Client: My target is the bacterial ribonuclease E inhibitor RraB: MKNQHANATRVALERIAQDGSDLGRPLKTDFFVAVPDESSGRVMAARASDLGFDTSVEEDAETGDWTCYCSKVFIPAYQAVVAIESKLDLLAREIGGYTDGFGTFGNADLANDER

My starting nanobody is: DVQLVESGGGLVQPGGSLRLSCAASGDILLINRRGWYRQAPGKQRELVATIFLNGGTLYADSVKGRFTISRDNAKNTVYLQMNSLRPEDTAVYYCNARRFYGRPGILNYWGQGTLVTVSS

Predicted complex (target, then binder):
């Protein structure tokens, strides 16, 4: 199971680079934490905020599923991403939640304009 | 991308059993979890069962003890065994696959759905 997760993270980072993002520069990354309900999402958000994440809790109107979004701007080295996912997963499991992947809009356009 | 094909729906009497299958193909290395949702006429789609990459499972309270989600990694197929079926289980059942990474709003893949009717 660890090997499949590690492969998925490495594939995801390769895809982000293929899409034009510079993985050597800061990247706003949204980590997804599935939670059972809104109140557990708020607990998760508070815990992630204490770790320095920007957070929001949202419901998918079509499915009713709840997600706590945990966002951070950092240089997305493989080991840093894996460490964040592991930490968030430990916190999520205490409230009946679990990590559910991550996303980014990339930094290709910002890399050209960033100062 | 990922294609999901459900099968196994049909008409069954109360107390009967059905087994749904969902075969996945395409870019499956990024799939984080697989699951089943259902939608009855006039209702919102609801979660039925989820199986995670690590093998853990989650069930809606309404199906707990009657339904079992499982997977066969060699066939890239997820199953939903439905026992002790009741009329309120009547719905279109959709299989779902969630990506490990992506933009918000494009993380889920859905099958076309398979109808399960529980009726005398």
């Amino acid at each position: 199971m660890k090997n499949q997760h590690a492969n998925a993270t490495r594939v995801a980072l390769e895809r982000i680079a293929q899409d034009g993002s510079d993985l050597g520069r800061p990247l706003k990354t949204d980590f997804f934490v599935a939670v059972p309900d809104e109140s557990s999402g708020r607990v998760m958000a508070a815990r992630a905020s204490d770790l320095g994440f920007d957070t929001s809790v949202e419901e998918d109107a079509e499915t009713g599923d709840w997600t706590c979004y945990c966002s951070k701007v950092f240089i997305p080295a493989y080991q840093a991403v894996v460490a964040i996912e592991s930490k968030l997963d430990l916190l999520a499991r205490e409230i009946g939640g679990y990590t559910d992947g991550f996303g980014t809009f990339g930094n290709a356009d910002l890399a050209n304009d960033e100062r | 991308d990922v294609q999901l094909v459900e099968s196994g729906g049909g008409l069954v009497q109360p107390g009967g059993s059905l087994r749904l299958s969902c075969a996945a193909s395409g870019d499956i290395l990024l799939i984080n979890r697989r699951g089943w949702y259902r939608q009855a006429p006039g209702k919102q789609r609801e979660l039925v069962a989820t199986i995670f990459l690590n093998g853990g499972t989650l069930y809606a309270d309404s199906v707990k003890g009657r339904f079992t989600i499982s997977r066969d990694n060699a066939k890239n197929t997820v199953y939903l065994q439905m026992n002790s079926l009741r009329p309120e289980d009547t719905a279109v059942y959709y299989c779902n696959a969630r990506r490990f990474y992506g933009r918000p709003g494009i993380l889920n893949y859905w099958g076309q759905g398979t109808l399960v009717t529980v009726s005398s």

How does it sit, numbering each chain sequentially?

Consultant: Every structure and binding effect here is predicted rather than measured. The binder's Asp27, Leu30 and Tyr101 meet the target helix around Arg15, while its Phe100 reaches between that helix and a strand. Binder Asn32, Arg33 and Arg98 converge on target Asp100, and binder Pro104 rests against target Phe105.

Client: In CDR3, Phe100 touches target Ala8, Thr9, Ala12, Gly101 and Phe102, and Arg103 touches target Phe105. How do you rate F100M+R103I?

Consultant: Neutral, most likely. Met100 trades the helix for target Phe32 but keeps the backbone hydrogen bond to Phe102, while Ile103 only grazes the target. Binder Tyr101 picks up target Ala8 and Gly101, which may compensate.

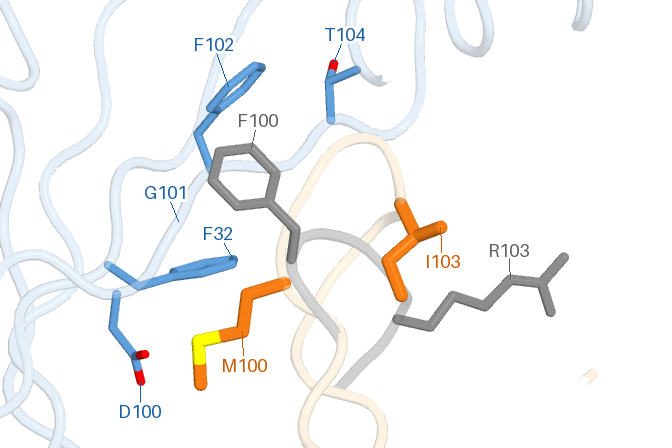
F100M+R103I near target Phe32 and Phe102, with old side chains gray, new ones orange and target residues blue. These views use one predicted model apiece and draw its polar contacts as dashes; a bond that most other predictions lack is treated as absent in the text.

Client: Binder Arg33 and Arg98 both form salt bridges with target Asp100. Where does R33Y+R98S land relative to the running best?

Consultant: Far below it in the predictions. No reliable pose emerges, so new contacts are unknown. Removing two positive charges facing an acidic surface is a plausible cause.

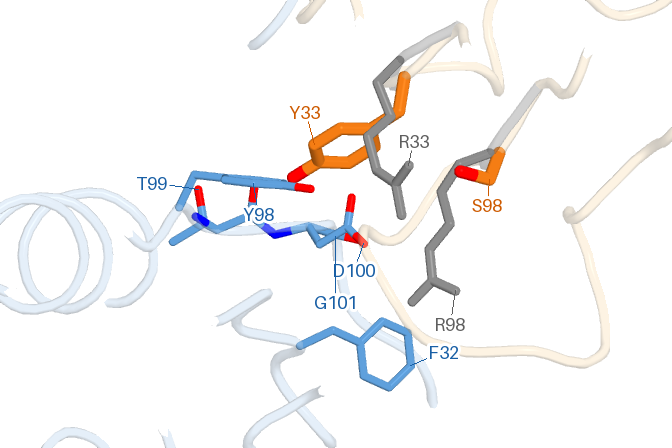
R33Y+R98S laid onto the earlier pose, near target Tyr98 and Asp100.

Client: In CDR2, Leu53 lies against target Gln4 and His5, while Leu58 has no steady partner. Would you expect L53S+L58M to help?

Consultant: No, predicted engagement seems unaffected. Little Ser53 only brushes target His5, while Met58 reaches target Tyr98, so lost and gained packing may cancel.

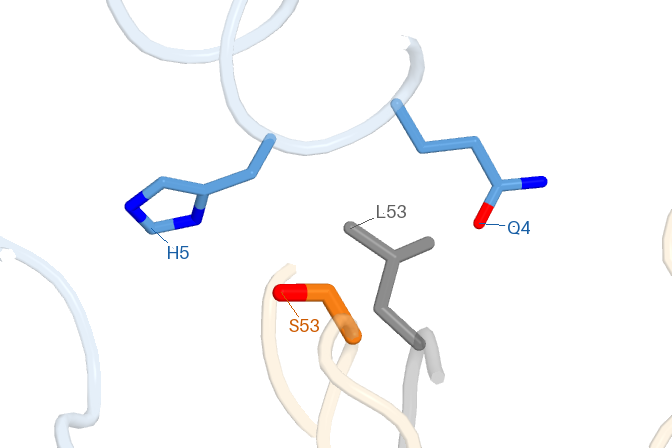
L53S beside target Gln4 and His5.

Client: Binder Arg99 sits near the like-charged target Arg15, and our Phe100 spans helix and strand. Rate R99H+F100E.

Consultant: Neutral, by prediction. His99 has no lasting contact, Glu100 skims target Phe102, and binder Arg98 switches from target Asp100 to Asp60. Relieved repulsion might offset the lost aromatic packing.

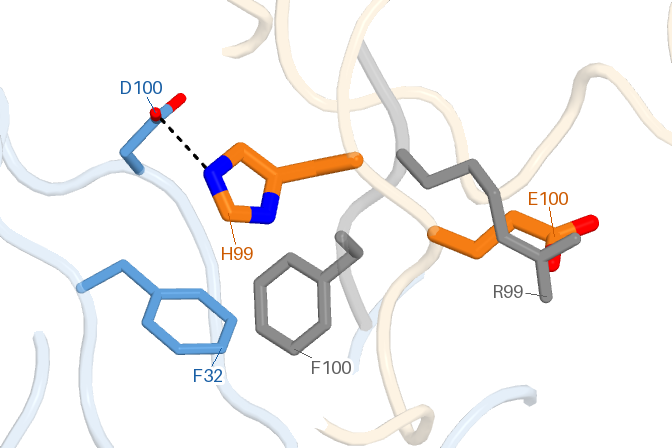
R99H+F100E near target Phe32 and Asp100.

Client: Binder Leu30 covers target Val11, Ala12 and Arg15; binder Tyr101 covers Ala12, Arg15 and Ile16 of that helix. Where does L30I+Y101I land?

Consultant: On par, as modelled. Ile30 keeps only target Arg15, and Ile101 just brushes target Phe102. A new salt bridge from binder Arg98 to target Asp60 may make up for the thinner helix contact.

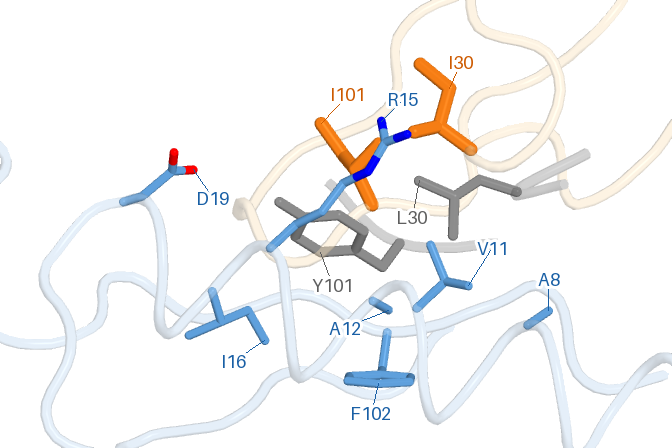
L30I+Y101I near target Val11, Ala12, Arg15 and Phe102.

Client: Leu29 in CDR1 hardly reaches target Ala8, and Asn54 in CDR2 grazes target Met1 and Arg93. Would L29V+N54S help?

Consultant: Yes, it is predicted to help, and it becomes the running best. Val29 settles against target Val11, while Ser54 lightly meets target Arg93 and Tyr98. Shorter side chains may fit these edges better, though neither change can take the credit alone.

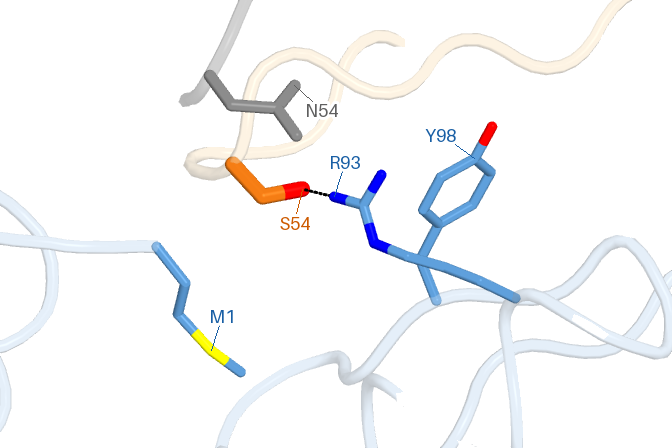
N54S near target Met1, Arg93 and Tyr98.

Client: With binder Val29 on target Val11, and binder Gly56 just reaching target Tyr98, how do you rate V29P+G56N?

Consultant: Harmful, most likely. Pro29 retains that contact and Asn56 leans on target Tyr98, but binder Arg98 loses a hydrogen bond to target Thr63. Adding proline and removing glycine both restrict the backbone, which could strain the loops.

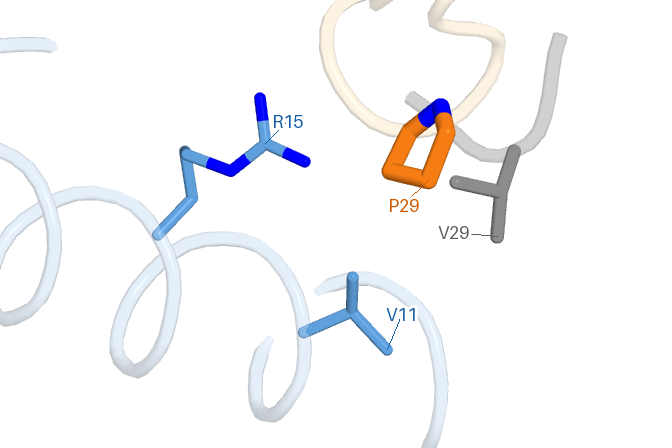
V29P beside target Val11 and Arg15.

Client: Binder Arg33 now bridges target Asp65 and Asp100, and our Ser54 brushes target Arg93 and Tyr98. Where does R33K+S54D land?

Consultant: Below the running best, as computed. Lys33 keeps target Asp100 and hydrogen-bonds to Tyr98, but misses Asp65. Asp54 grazes target Met1 and Gln4 without pairing with Arg93, so its unmatched charge may contribute.

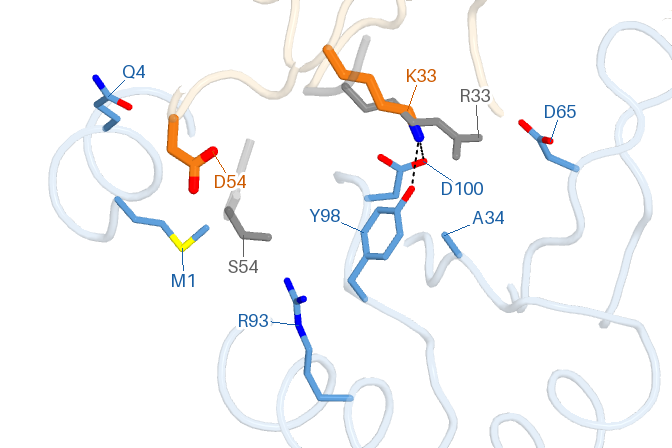
R33K+S54D near target Asp65, Arg93, Tyr98 and Asp100.

Client: Would V29A+R33S help, shortening the binder residues that meet target Val11 and those two aspartates?

Consultant: No, modelled engagement is about the same. Ala29 scarcely reaches target Val11, and Ser33 hydrogen-bonds to target Asp100. That suggests the salt bridges from position 33 are dispensable.

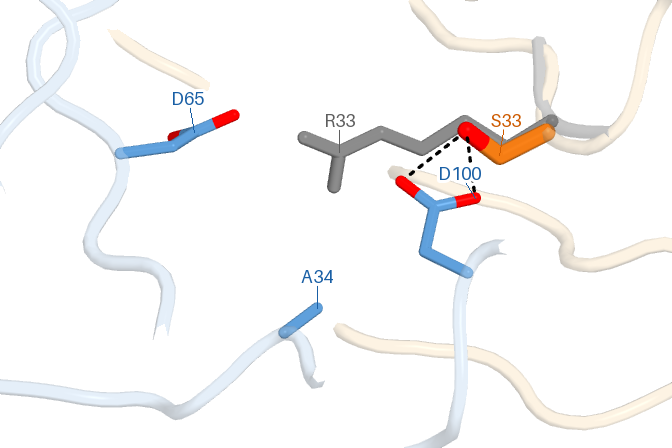
R33S near target Ala34, Asp65 and Asp100.

Client: Binder Gly56 skims target Tyr98, and Pro104 in CDR3 rests on target Thr104 and Phe105. Rate G56W+P104L.

Consultant: Very harmful, most likely. Leu104 loses hold of that loop, Trp56 merely grazes target Arg93, and binder Arg98 loses its bridge to target Asp100. Proline's rigid ring may shape CDR3, although tryptophan's bulk could also be responsible.

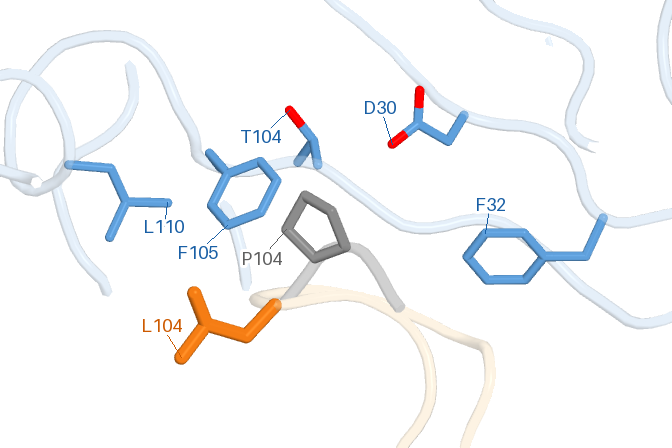
P104L near target Phe32, Thr104 and Phe105.

Client: Binder Asp27 pairs with target Arg15, and our Phe100 still lies between helix and strand. Where does D27E+F100N land?

Consultant: Above the running best in the predictions, so both changes carry forward. Glu27 keeps the salt bridge. Asn100 meets target Phe32 and hydrogen-bonds to the side chain and backbone of target Asp100. Binder Tyr101 takes over target Ala8 and Gly101 and bonds to His5. The smaller amide may add polar contacts while making room for its neighbour.

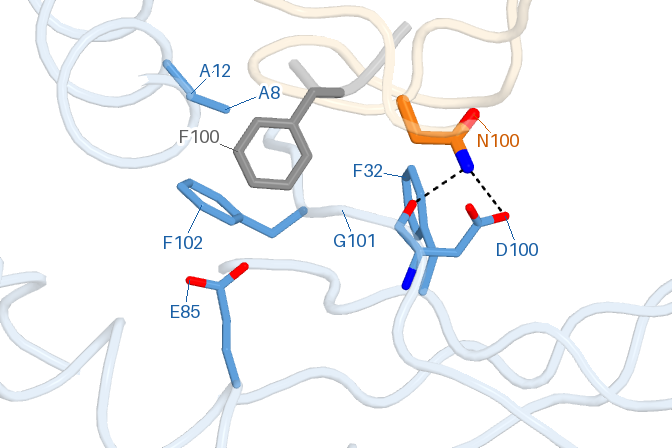
F100N among target Ala8, Phe32, Asp100 and Phe102.

Client: Binder Leu30 touches target Val11 and Ala12; our Tyr101 contacts target His5, Ala8, Ala12, Gly101 and Phe102. Would L30K+Y101W help?

Consultant: No, it is expected to hinder engagement severely. The pose shifts, Lys30 sits against the positive target Arg15, and Trp101 rests on target Gly103 instead. Repulsion and an oversized ring are both plausible causes.

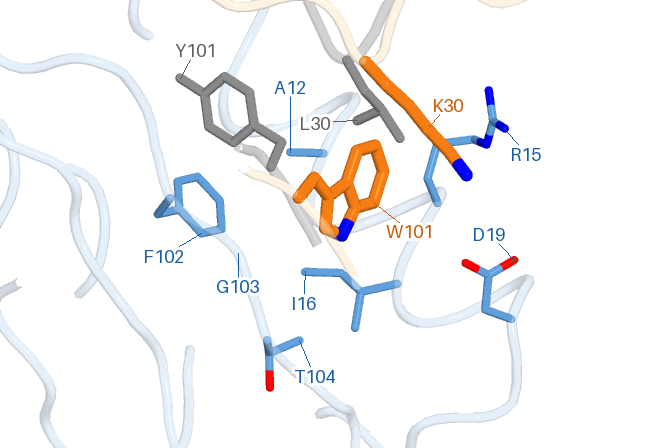
L30K+Y101W near target Ala12, Arg15 and Gly103.

Client: In CDR1, Val29 touches target Asn7 and Val11, and Asn32 hydrogen-bonds to target Asp100. How do you rate V29S+N32R?

Consultant: Harmful, by prediction. Ser29 keeps target Val11, while Arg32 bridges to target Glu85 and spreads over Ala8, Asp100, Gly101 and Phe102. Binder Tyr101 loses target His5, Ala8 and Gly101, suggesting that the long arginine crowds it out.

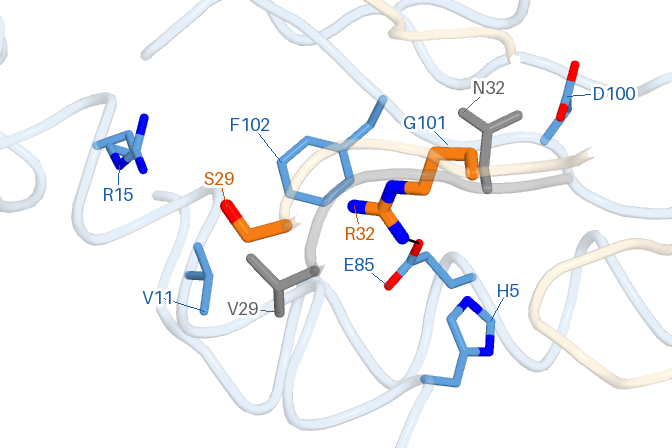
V29S+N32R near target Val11, Glu85 and Asp100.

Client: Binder Arg33 bridges target Asp65 and Asp100; our Arg98 now bridges target Asp60 and Asp65 and bonds to Thr63. Where does R33K+R98Q land?

Consultant: Far below the running best, as modelled. Lys33 preserves both its bridges, but Gln98 offers only a hydrogen bond to target Asp65. Losing the charge beside this acidic stretch seems the likelier cause, though the change isn't isolated.

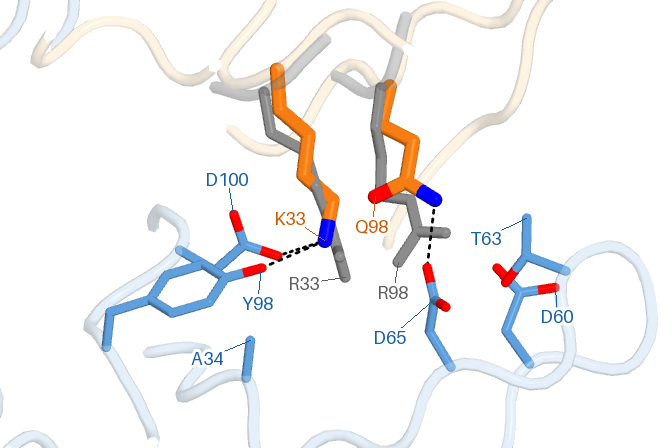
R33K+R98Q near target Asp60, Thr63, Asp65 and Asp100.

Client: Binder Glu27 pairs with target Arg15, and binder Arg33 with its two aspartates. Would E27Q+R33H help?

Consultant: No, it should weaken predicted engagement. Gln27 only brushes target Arg15, His33 hydrogen-bonds to target Asp100, and binder Tyr101 loses its bond to target His5. Since serine was tolerated at 33, the combined losses may matter more than that arginine.

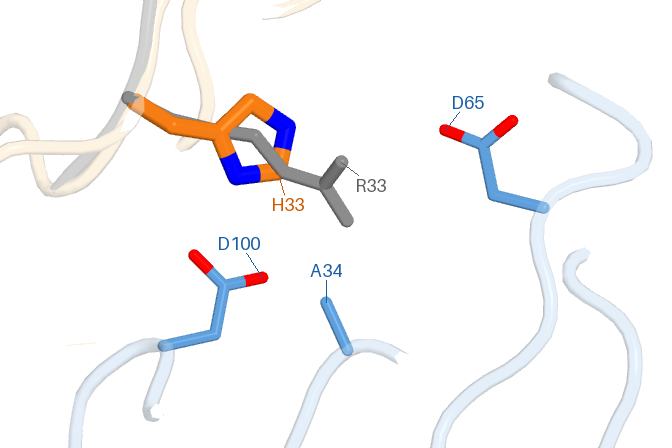
R33H near target Ala34, Asp65 and Asp100.

Client: Rate R33I+R98K, which replaces the binder arginines that together hold target Asp60, Asp65 and Asp100.

Consultant: Beneficial, most likely, and it becomes the running best. Ile33 makes no stable contact, Lys98 bridges to target Asp65, and binder Arg34 takes up target Asp100. Keeping a charge at 98 while recruiting Arg34 may help. Still, binder Glu27 loses its salt bridge and binder Asn32 its bonds to target Asp100, so contacts don't fully explain the gain.

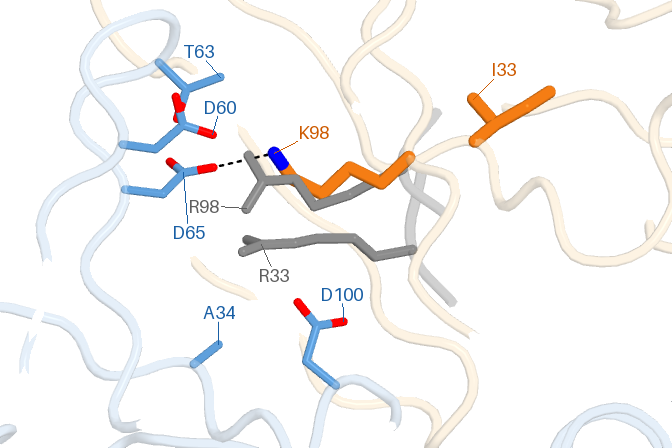
R33I+R98K near target Asp60, Asp65 and Asp100.

Client: Ile51 in CDR2 has no steady target contact, and our Pro104 lies on target Thr104 and Phe105. Where does I51V+P104I land?

Consultant: Far below the running best, by prediction. Neither new residue holds the target, binder Thr57 and Leu58 lose target Tyr98, and binder Tyr101 loses its bond to target His5. As with leucine, losing proline may unsettle CDR3.

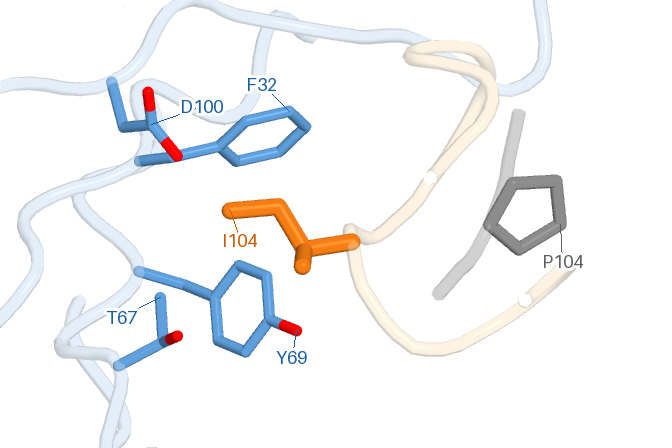
P104I with target Phe32, Thr67, Tyr69 and Asp100.

Client: Which design is best overall?

Consultant: The one carrying D27E+L29V+R33I+N54S+R98K+F100N, predicted to be far better than the start, with a confidently modelled interface: DVQLVESGGGLVQPGGSLRLSCAASGEIVLINIRGWYRQAPGKQRELVATIFLSGGTLYADSVKGRFTISRDNAKNTVYLQMNSLRPEDTAVYYCNAKRNYGRPGILNYWGQGTLVTVSS

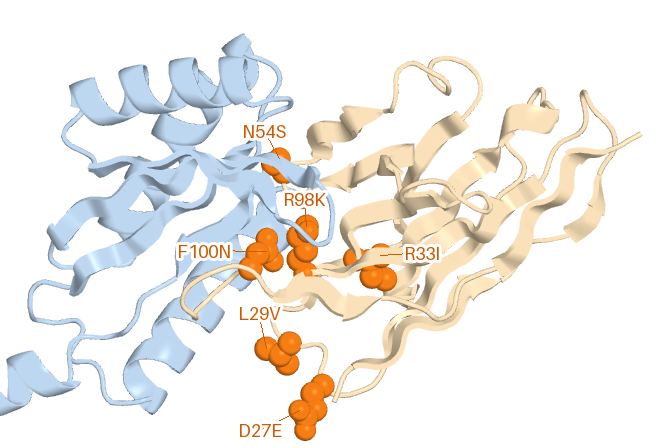
The final complex, with the target pale blue, the binder pale orange and changed side chains as orange spheres.

Client: What does this target want from a binder?

Consultant: The predictions favor positive charges facing its aspartates: binder Lys98 at target Asp65, and binder Arg34 at target Asp100. Position 33 can do without a charge. Along the strand, they favor a small amide at binder 100, bonding to target Asp100, with backbone pairing from binder 100 and 102 to target Phe102.

Nonpolar and aromatic packing surrounds this polar centre. Binder Leu30 and Tyr101 cover the helix, binder Phe52 and Leu58 meet target Tyr98, and binder Pro104 rests on target Phe105. Compact residues appear to suit binder 29 and 54, where serine ends up bonding to target Arg93.

Because changes came in pairs, the warnings are inferences. In the binder, the predictions favor avoiding a neutral residue at 98, replacement of Pro104 or Gly56, arginine at 32, and lysine at 30 combined with tryptophan at 101.